Researcher: The target is a thioesterase domain-containing protein: MSEPLSEPGPLNQVAQDLGISRTSWGGGKASYALTVTKSHCNKGGVAFGGIHTVLLDMALGGSLVSTLTKSQWCATTSLTTSFISPAYVDETITAYGEVVKRGRNVAHLKGEIRTESGRVVATATGTWAIWEHKPASMG

The starting antibody Fv, numbered sequentially along each chain, is: VH: QVQLLQSGAELVRPGSSVKISCKASGYTSTDHQFHWVKQRPGQGLEWIGQINTLRGTTHYNGNFRDKATLTADKSSSTAYMHLSSLTSEDSAVYFCARGYNNDLDLRYWGQGTLVTVSA VL: DIQMTQSPASLSVSVGETVTITCRASENLFDVLIWYQQKQGKSPQLLVYAATNLKDGVPSRFSGSGSGTQYSLKINSLQSEDFGSYYCQHFIGLKGTFGAGTKLEIK

Computed backbone of the complex, before any changes:
Amino acid sequence: MSEPLSEPGPLNQVAQDLGISRTSWGGGKASYALTVTKSHCNKGGVAFGGIHTVLLDMALGGSLVSTLTKSQWCATTSLTTSFISPAYVDETITAYGEVVKRGRNVAHLKGEIRTESGRVVATATGTWAIWEHKPASMG
Amino acid sequence: QVQLLQSGAELVRPGSSVKISCKASGYTSTDHQFHWVKQRPGQGLEWIGQINTLRGTTHYNGNFRDKATLTADKSSSTAYMHLSSLTSEDSAVYFCARGYNNDLDLRYWGQGTLVTVSA
Amino acid sequence: DIQMTQSPASLSVSVGETVTITCRASENLFDVLIWYQQKQGKSPQLLVYAATNLKDGVPSRFSGSGSGTQYSLKINSLQSEDFGSYYCQHFIGLKGTFGAGTKLEIK
Repeated sequence: MSEPLSEPGPLNQVAQDLGISRTSWGGGKASYALTVTKSHCNKGGVAFGGIHTVLLDMALGGSLVSTLTKSQWCATTSLTTSFISPAYVDETITAYGEVVKRGRNVAHLKGEIRTESGRVVATATGTWAIWEHKPASMG
Repeated sequence: QVQLLQSGAELVRPGSSVKISCKASGYTSTDHQFHWVKQRPGQGLEWIGQINTLRGTTHYNGNFRDKATLTADKSSSTAYMHLSSLTSEDSAVYFCARGYNNDLDLRYWGQGTLVTVSA
Repeated sequence: DIQMTQSPASLSVSVGETVTITCRASENLFDVLIWYQQKQGKSPQLLVYAATNLKDGVPSRFSGSGSGTQYSLKINSLQSEDFGSYYCQHFIGLKGTFGAGTKLEIK
């Protein structure tokens, strides 16, 4: 059996470019945050829905990865997001993800985004595929 | 290895200002955050704020909003903290710190810079 | 703002004893809770992240626990090198807040 992961891997470049920080990771849970700037906003002056989707994909996926061994891989197969309220410039939003159920090959995950005042910005559910070994084409 | 090297001790007069530096080495392009922490003699840790050098964003503890200004020079991997209108309450050791890969669990700490405000 | 109450403020204990240090928050921290150790005259060192995960190299006599608004750091069979100060921290809203600290002293 491959060893369990003890620490998360590095953030991908998209997350770094957006200014995302990992705030918690482990035990089937993960969280990631950013502070909304003008460059995150749509023409209406609120955070673009795609920003929320990136955060949620990371939080849900990160929660699953925290339960994997070093040889296991996963990938998003579905992510459904409901946008509840806008996020404004200078607000800090945090996506919280957790594993609902992990089967052998598929995991069910949930998450939400909150402001620091606790206001819910978005919610999500998703499914991830799990492989026991890294695909050879991935190096 | 990531290492954080801070500028040397400062002895300054009340009402003046000081600028402390923190230079990262062993840095990778994935690490863009510097945090600053104050510790008065015999007292606990106080988070001052953070700067993300890629995005230019800052966050401050409200108690330091009118005291500290955080800046950085990306080309030299150096963060700066400017402290203004110094009083004896500002005499402390000031640490810079970072997480790994933009994480907020601060695992890399500078050696600390002692600032002494004395008449 | 989320208030943090760390207790006790200080403890005098002997080597071999078991110690529990607590942090309470006014609101849910969602496991965004970190523990540090600071020895006299040194920079702080990370012990626990995400409430329960020991940093690699931290002795197993340390453990983090808790959820929601209450978190604990436990030190089993305390060793002489464990004396010093301990701090919890949260980062809700990307703003760090330390607990007031716990000073752990011999005897």

Modeller: All structures and binding effects here are computed estimates that experiments would need to confirm.

Researcher: Hypothetically, would VH Thr30→Ser make binding worse or better?

Modeller: Neither, by prediction. In CDR-H1, threonine packs against target Gln16, while serine, a methyl group shorter, only grazes it. That contact seems to matter little. The starting design remains the incumbent.

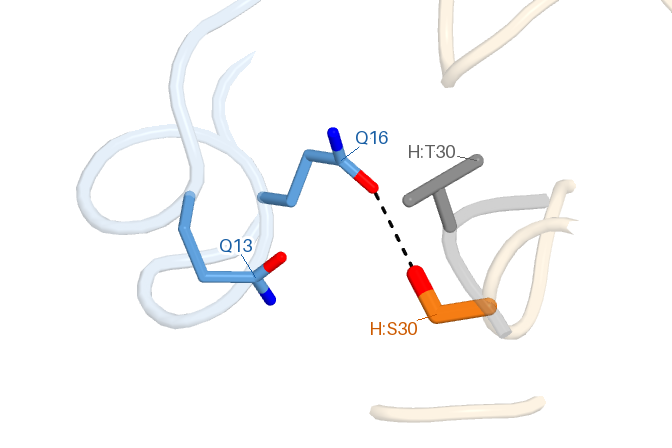
VH Thr30→Ser near target Gln13 and Gln16, with the old side chain gray, the new one orange and target residues blue. In every panel, a dashed line is a polar contact in that particular model; the text counts only contacts that most of the models share.

Researcher: Does VL Asp31→Gly bring stronger predicted binding than the incumbent's?

Modeller: No, predicted binding weakens sharply. This CDR-L1 aspartate forms a salt bridge with target Lys29, and with glycine the complex cannot be modelled confidently. The lost charge or a floppier loop could be responsible.

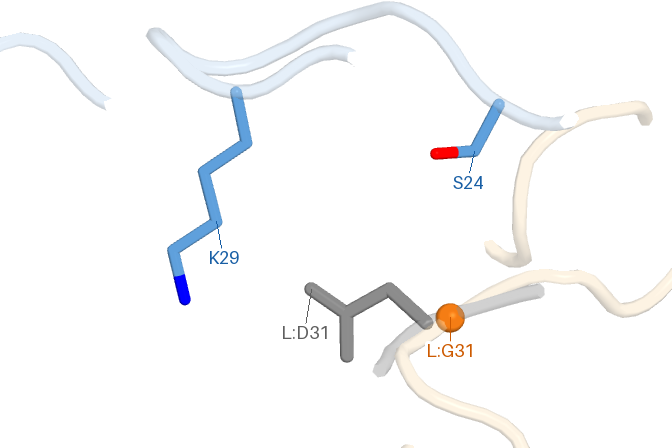
VL Asp31→Gly near target Ser24 and Lys29.

Researcher: Tell me what VH Ser29→Thr does to predicted affinity.

Modeller: It leaves it about unchanged. This CDR-H1 serine has no consistent target contact, and threonine merely brushes target Gln16. The incumbent stays.

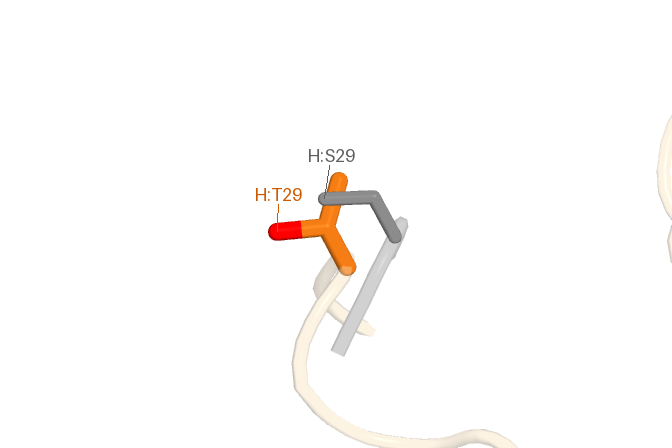
VH Ser29→Thr, with no target residue close enough to draw.

Researcher: Is the interaction likely to be reinforced by VL Leu94→Val?

Modeller: No, it is likely left as is. In CDR-L3, leucine rests against target Ala33, Leu34 and Thr92. The shorter valine makes only glancing contacts, while VL Ile92 gains packing on target Glu116, which may compensate. Leucine stays.

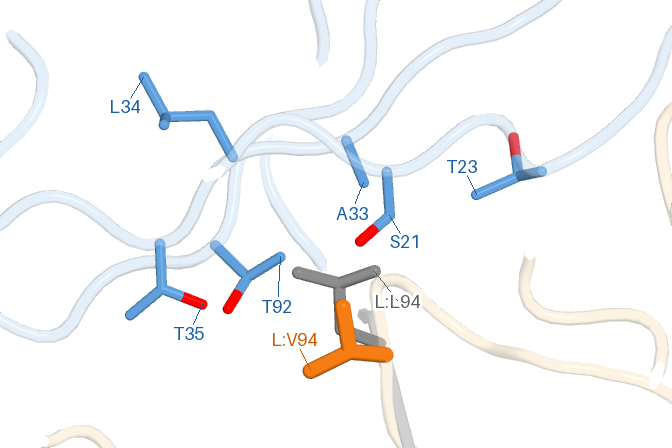
VL Leu94→Val near target Ala33, Leu34, Thr35 and Thr92.

Researcher: Predict the consequence of VL Asp31→Gln for target engagement.

Modeller: Probably weaker engagement. Glutamine is polar but neutral, and only skims target Ser24 and Lys29. Both replacements give up the salt bridge and fare worse, suggesting that the negative charge matters here.

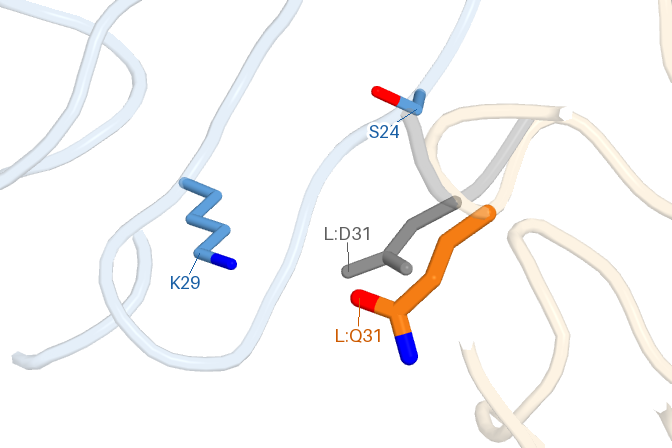
VL Asp31→Gln near target Ser24 and Lys29.

Researcher: True or false: VL Ile92→Arg would boost affinity.

Modeller: True, predicted affinity goes up. In CDR-L3, isoleucine hardly reaches target Tyr96. Arginine lies against target Glu116 and hydrogen-bonds to its backbone, so length and hydrogen-bond donors plausibly help, although no salt bridge appears. VH His32 also gains a hydrogen bond to target Gln16. This design becomes the incumbent.

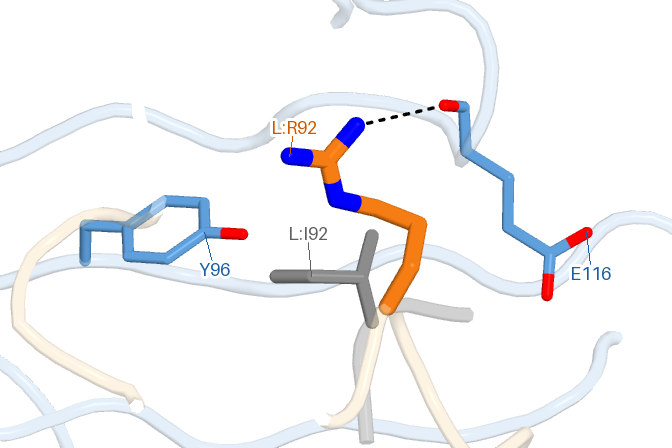
VL Ile92→Arg near target Tyr96 and Glu116.

Researcher: Would VH Arg55→Asp together with VH Arg107→Asn make binding worse or better?

Modeller: Much worse, by prediction, with no reliable pose. In CDR-H2, Arg55 hydrogen-bonds to target Thr37, Ser39 and the Asp17 backbone, and packs against Leu18 and Gly19. In CDR-H3, Arg107 pairs with target Glu7. Both replacements are shorter and lose the positive charge, so neither can be blamed alone.

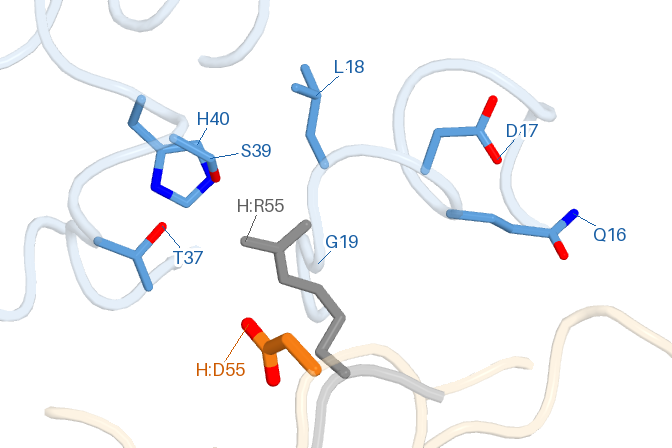
VH Arg55→Asp near target Asp17, Leu18, Gly19, Thr37 and Ser39.

Researcher: Do VL Val32→Leu and VL Asn53→Lys together bring stronger binding?

Modeller: No, predicted binding falls steeply. In CDR-L1, Val32 sits against target Thr23 and Ser24, while Asn53 in CDR-L2 lightly touches target Trp25 and Gly26. The mutant has no trustworthy pose. Larger side chains may crowd this strand, but their effects cannot be separated.

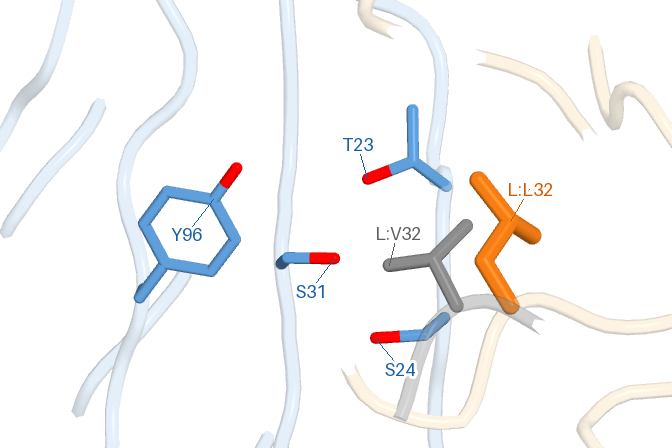
VL Val32→Leu near target Thr23, Ser24, Ser31 and Tyr96.

Researcher: Tell me what VL Gly93→Tyr does to affinity.

Modeller: It lowers predicted affinity greatly. This CDR-L3 glycine lies close to target Thr23, Ala33, Thr92, Thr94 and Glu116. Tyrosine packs against Glu116, but VH Leu104 loses its backbone hydrogen bond with target Arg22, and VH His32 its bond to target Gln16. The ring probably needs too much room and shifts the antibody.

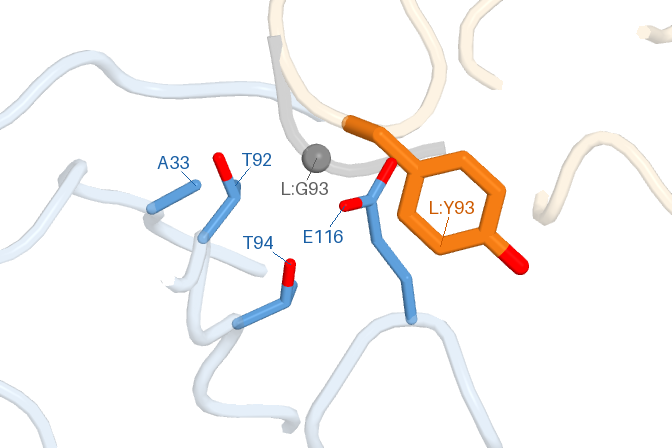
VL Gly93→Tyr near target Ala33, Thr92, Thr94 and Glu116.

Researcher: Is the interaction likely to be reinforced by VH Leu104→Pro?

Modeller: No, it is likely badly undermined. Both residues pack against target Thr23 from CDR-H3, but only leucine makes the backbone hydrogen bond with target Arg22. Proline lacks an amide hydrogen and restricts the loop, either of which could explain the loss.

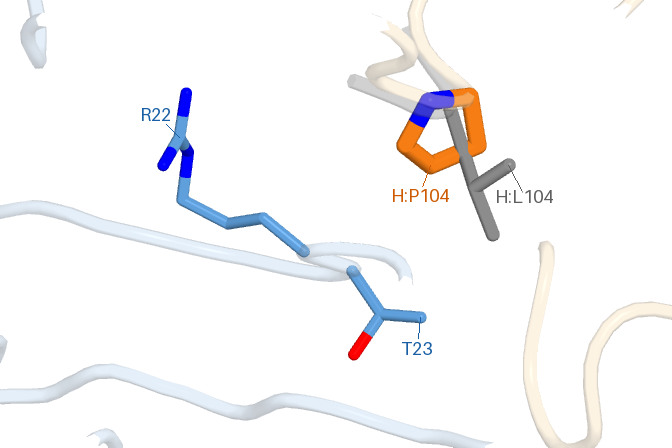
VH Leu104→Pro near target Arg22 and Thr23.

Researcher: Predict the consequence of VH Thr30→Ser with VH Asn102→Gly.

Modeller: Probably stronger engagement. Ser30 again loosens the contact with target Gln16. In CDR-H3, Asn102 only grazes the target, whereas glycine forms a backbone hydrogen bond with target Arg22, and neighbouring VH Asn101 gains contacts with target Gly9 and Leu11. Glycine's flexibility may let the loop settle closer. Ser30 alone was neutral earlier, but Gly102 is not isolated here, so the credit goes to the pair. Both enter the incumbent.

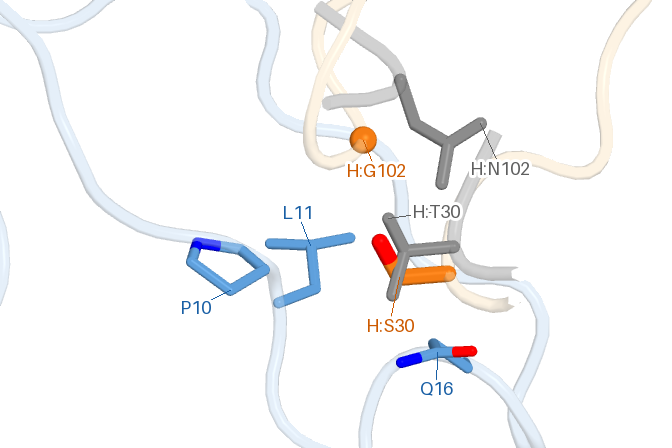
VH Asn102→Gly and VH Thr30→Ser, with target Pro10, Leu11 and Gln16.

Researcher: True or false: VL Asn53→Ala would boost affinity.

Modeller: False; predicted affinity stays about level. In the incumbent, asparagine hydrogen-bonds to the backbone of target Trp25, while alanine makes no lasting contact. That bond appears dispensable, though VL Phe30 regaining contact with target Arg114 may offset its loss. Asparagine stays.

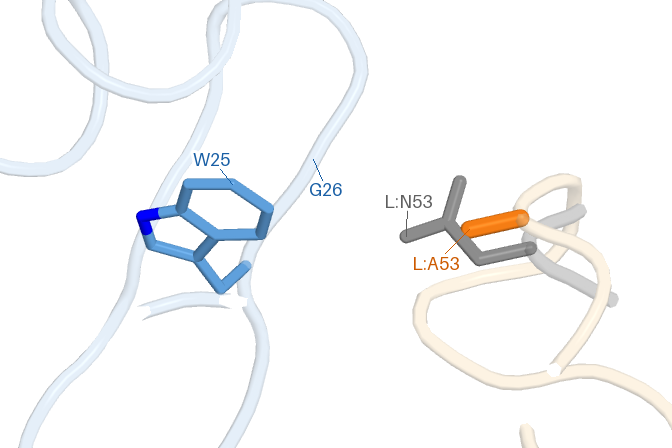
VL Asn53→Ala near target Trp25 and Gly26.

Researcher: Hypothetically, would VH Thr57→Leu make binding worse or better?

Modeller: Worse, by prediction. Leucine turns a faint CDR-H2 contact with target Thr37 into packing, but VH Arg55 loses a hydrogen bond to target His40. A larger hydrophobic group may suit this polar patch poorly, though the contacts do not settle the cause.

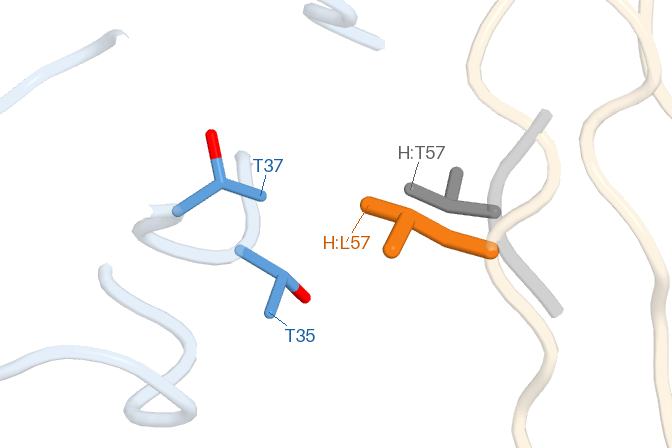
VH Thr57→Leu near target Thr35 and Thr37.

Researcher: Do VH Gly102→Asn and VL Val32→Ile together bring stronger binding than the incumbent's?

Modeller: No, predicted binding weakens. Asn102 trades the backbone bond with target Arg22 for one to Ser21, and VH His32 loses its hold on target Gln16. Ile32 keeps the packing on target Thr23 and adds Ser24. This fits a preference for glycine at VH 102, but isoleucine could share the blame.

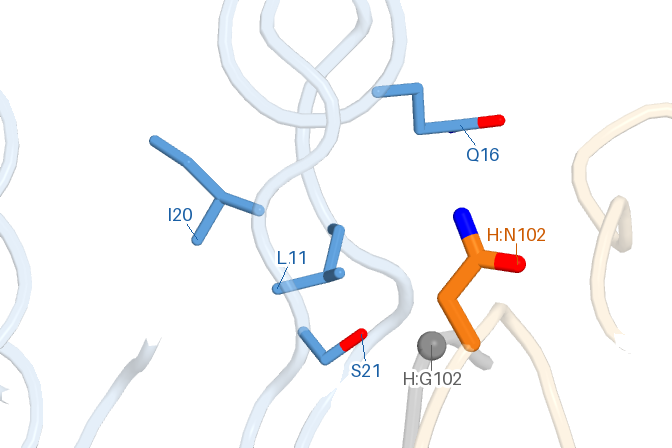
VH Gly102→Asn near target Leu11, Gln16, Ile20 and Ser21.

Researcher: Tell me what VH Asp103→Ser does to affinity.

Modeller: It raises predicted affinity. The CDR-H3 aspartate forms a salt bridge with target Arg22, whereas serine hydrogen-bonds to that arginine and packs against it. VH Asn101 swaps a backbone bond with target Leu11 for a bond to the Pro8 backbone, and the bond from VH Arg55 to target His40 is lost. A small neutral residue may fit more closely and cost less to strip of water. Ser103 joins the incumbent.

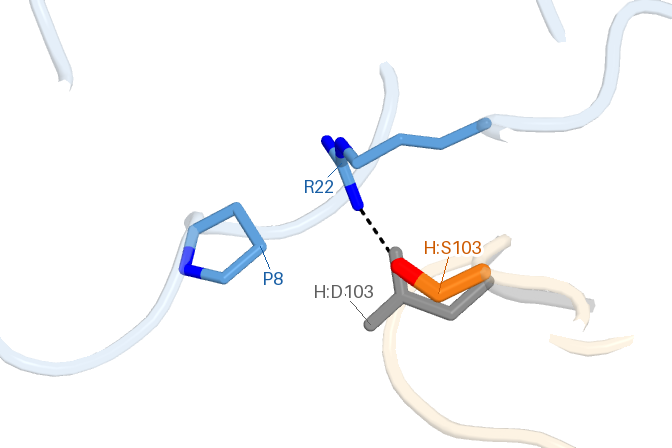
VH Asp103→Ser near target Pro8 and Arg22.

Researcher: Is the interaction likely to be reinforced by VL Leu94→Ile?

Modeller: No, it is likely much the same. Leucine's packing on target Ala33 and Leu34 gives way to light contacts with Ser21, Ala33, Thr35 and Thr92. As with valine, the exact aliphatic shape seems unimportant, and leucine stays.

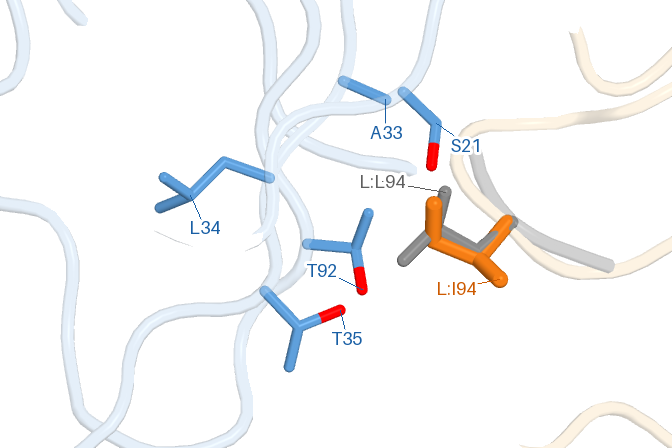
VL Leu94→Ile near target Ser21, Ala33, Leu34, Thr35 and Thr92.

Researcher: Which design is best overall?

Modeller: The one carrying VL Ile92→Arg, VH Thr30→Ser, VH Asn102→Gly and VH Asp103→Ser. It has a confidently modelled interface and is predicted to bind far better than the start: VH: QVQLLQSGAELVRPGSSVKISCKASGYTSSDHQFHWVKQRPGQGLEWIGQINTLRGTTHYNGNFRDKATLTADKSSSTAYMHLSSLTSEDSAVYFCARGYNGSLDLRYWGQGTLVTVSA VL: DIQMTQSPASLSVSVGETVTITCRASENLFDVLIWYQQKQGKSPQLLVYAATNLKDGVPSRFSGSGSGTQYSLKINSLQSEDFGSYYCQHFRGLKGTFGAGTKLEIK

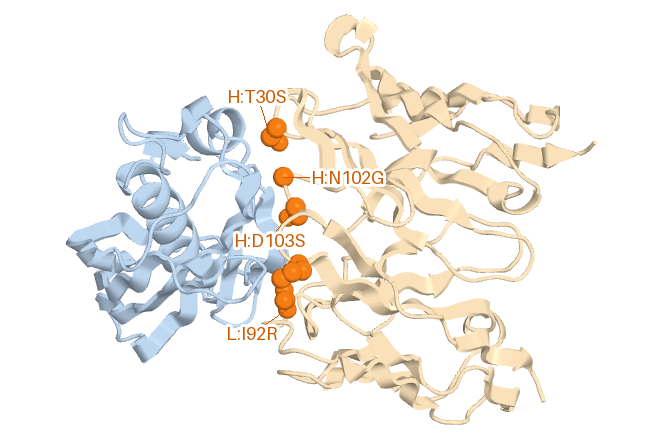
The final complex, with the target pale blue, the binder pale orange and side chains that differ from the start as orange spheres.

Researcher: What does this target want from a binder?

Modeller: The predictions favor a CDR-H3 that lies close against target Arg22, with backbone bonds from VH Gly102 and Leu104 and a small hydroxyl side chain at VH 103. They also favor an acidic VL 31 facing target Lys29 and arginine at VL 92 against target Glu116. VH Arg55, reaching target Asp17, Thr37 and Ser39, and VH Arg107, paired with target Glu7, look worth keeping, though they were only changed together.

VH 29 and 30 tolerate serine or threonine, VL 53 accepts alanine, and VL 94 takes leucine, valine or isoleucine. The predictions disfavor proline at VH 104, a bulky ring at VL 93, leucine at VH 57 and loss of the charge at VL 31. Enlarging VL Val32 calls for caution, since both paired designs that do so are predicted to bind more weakly.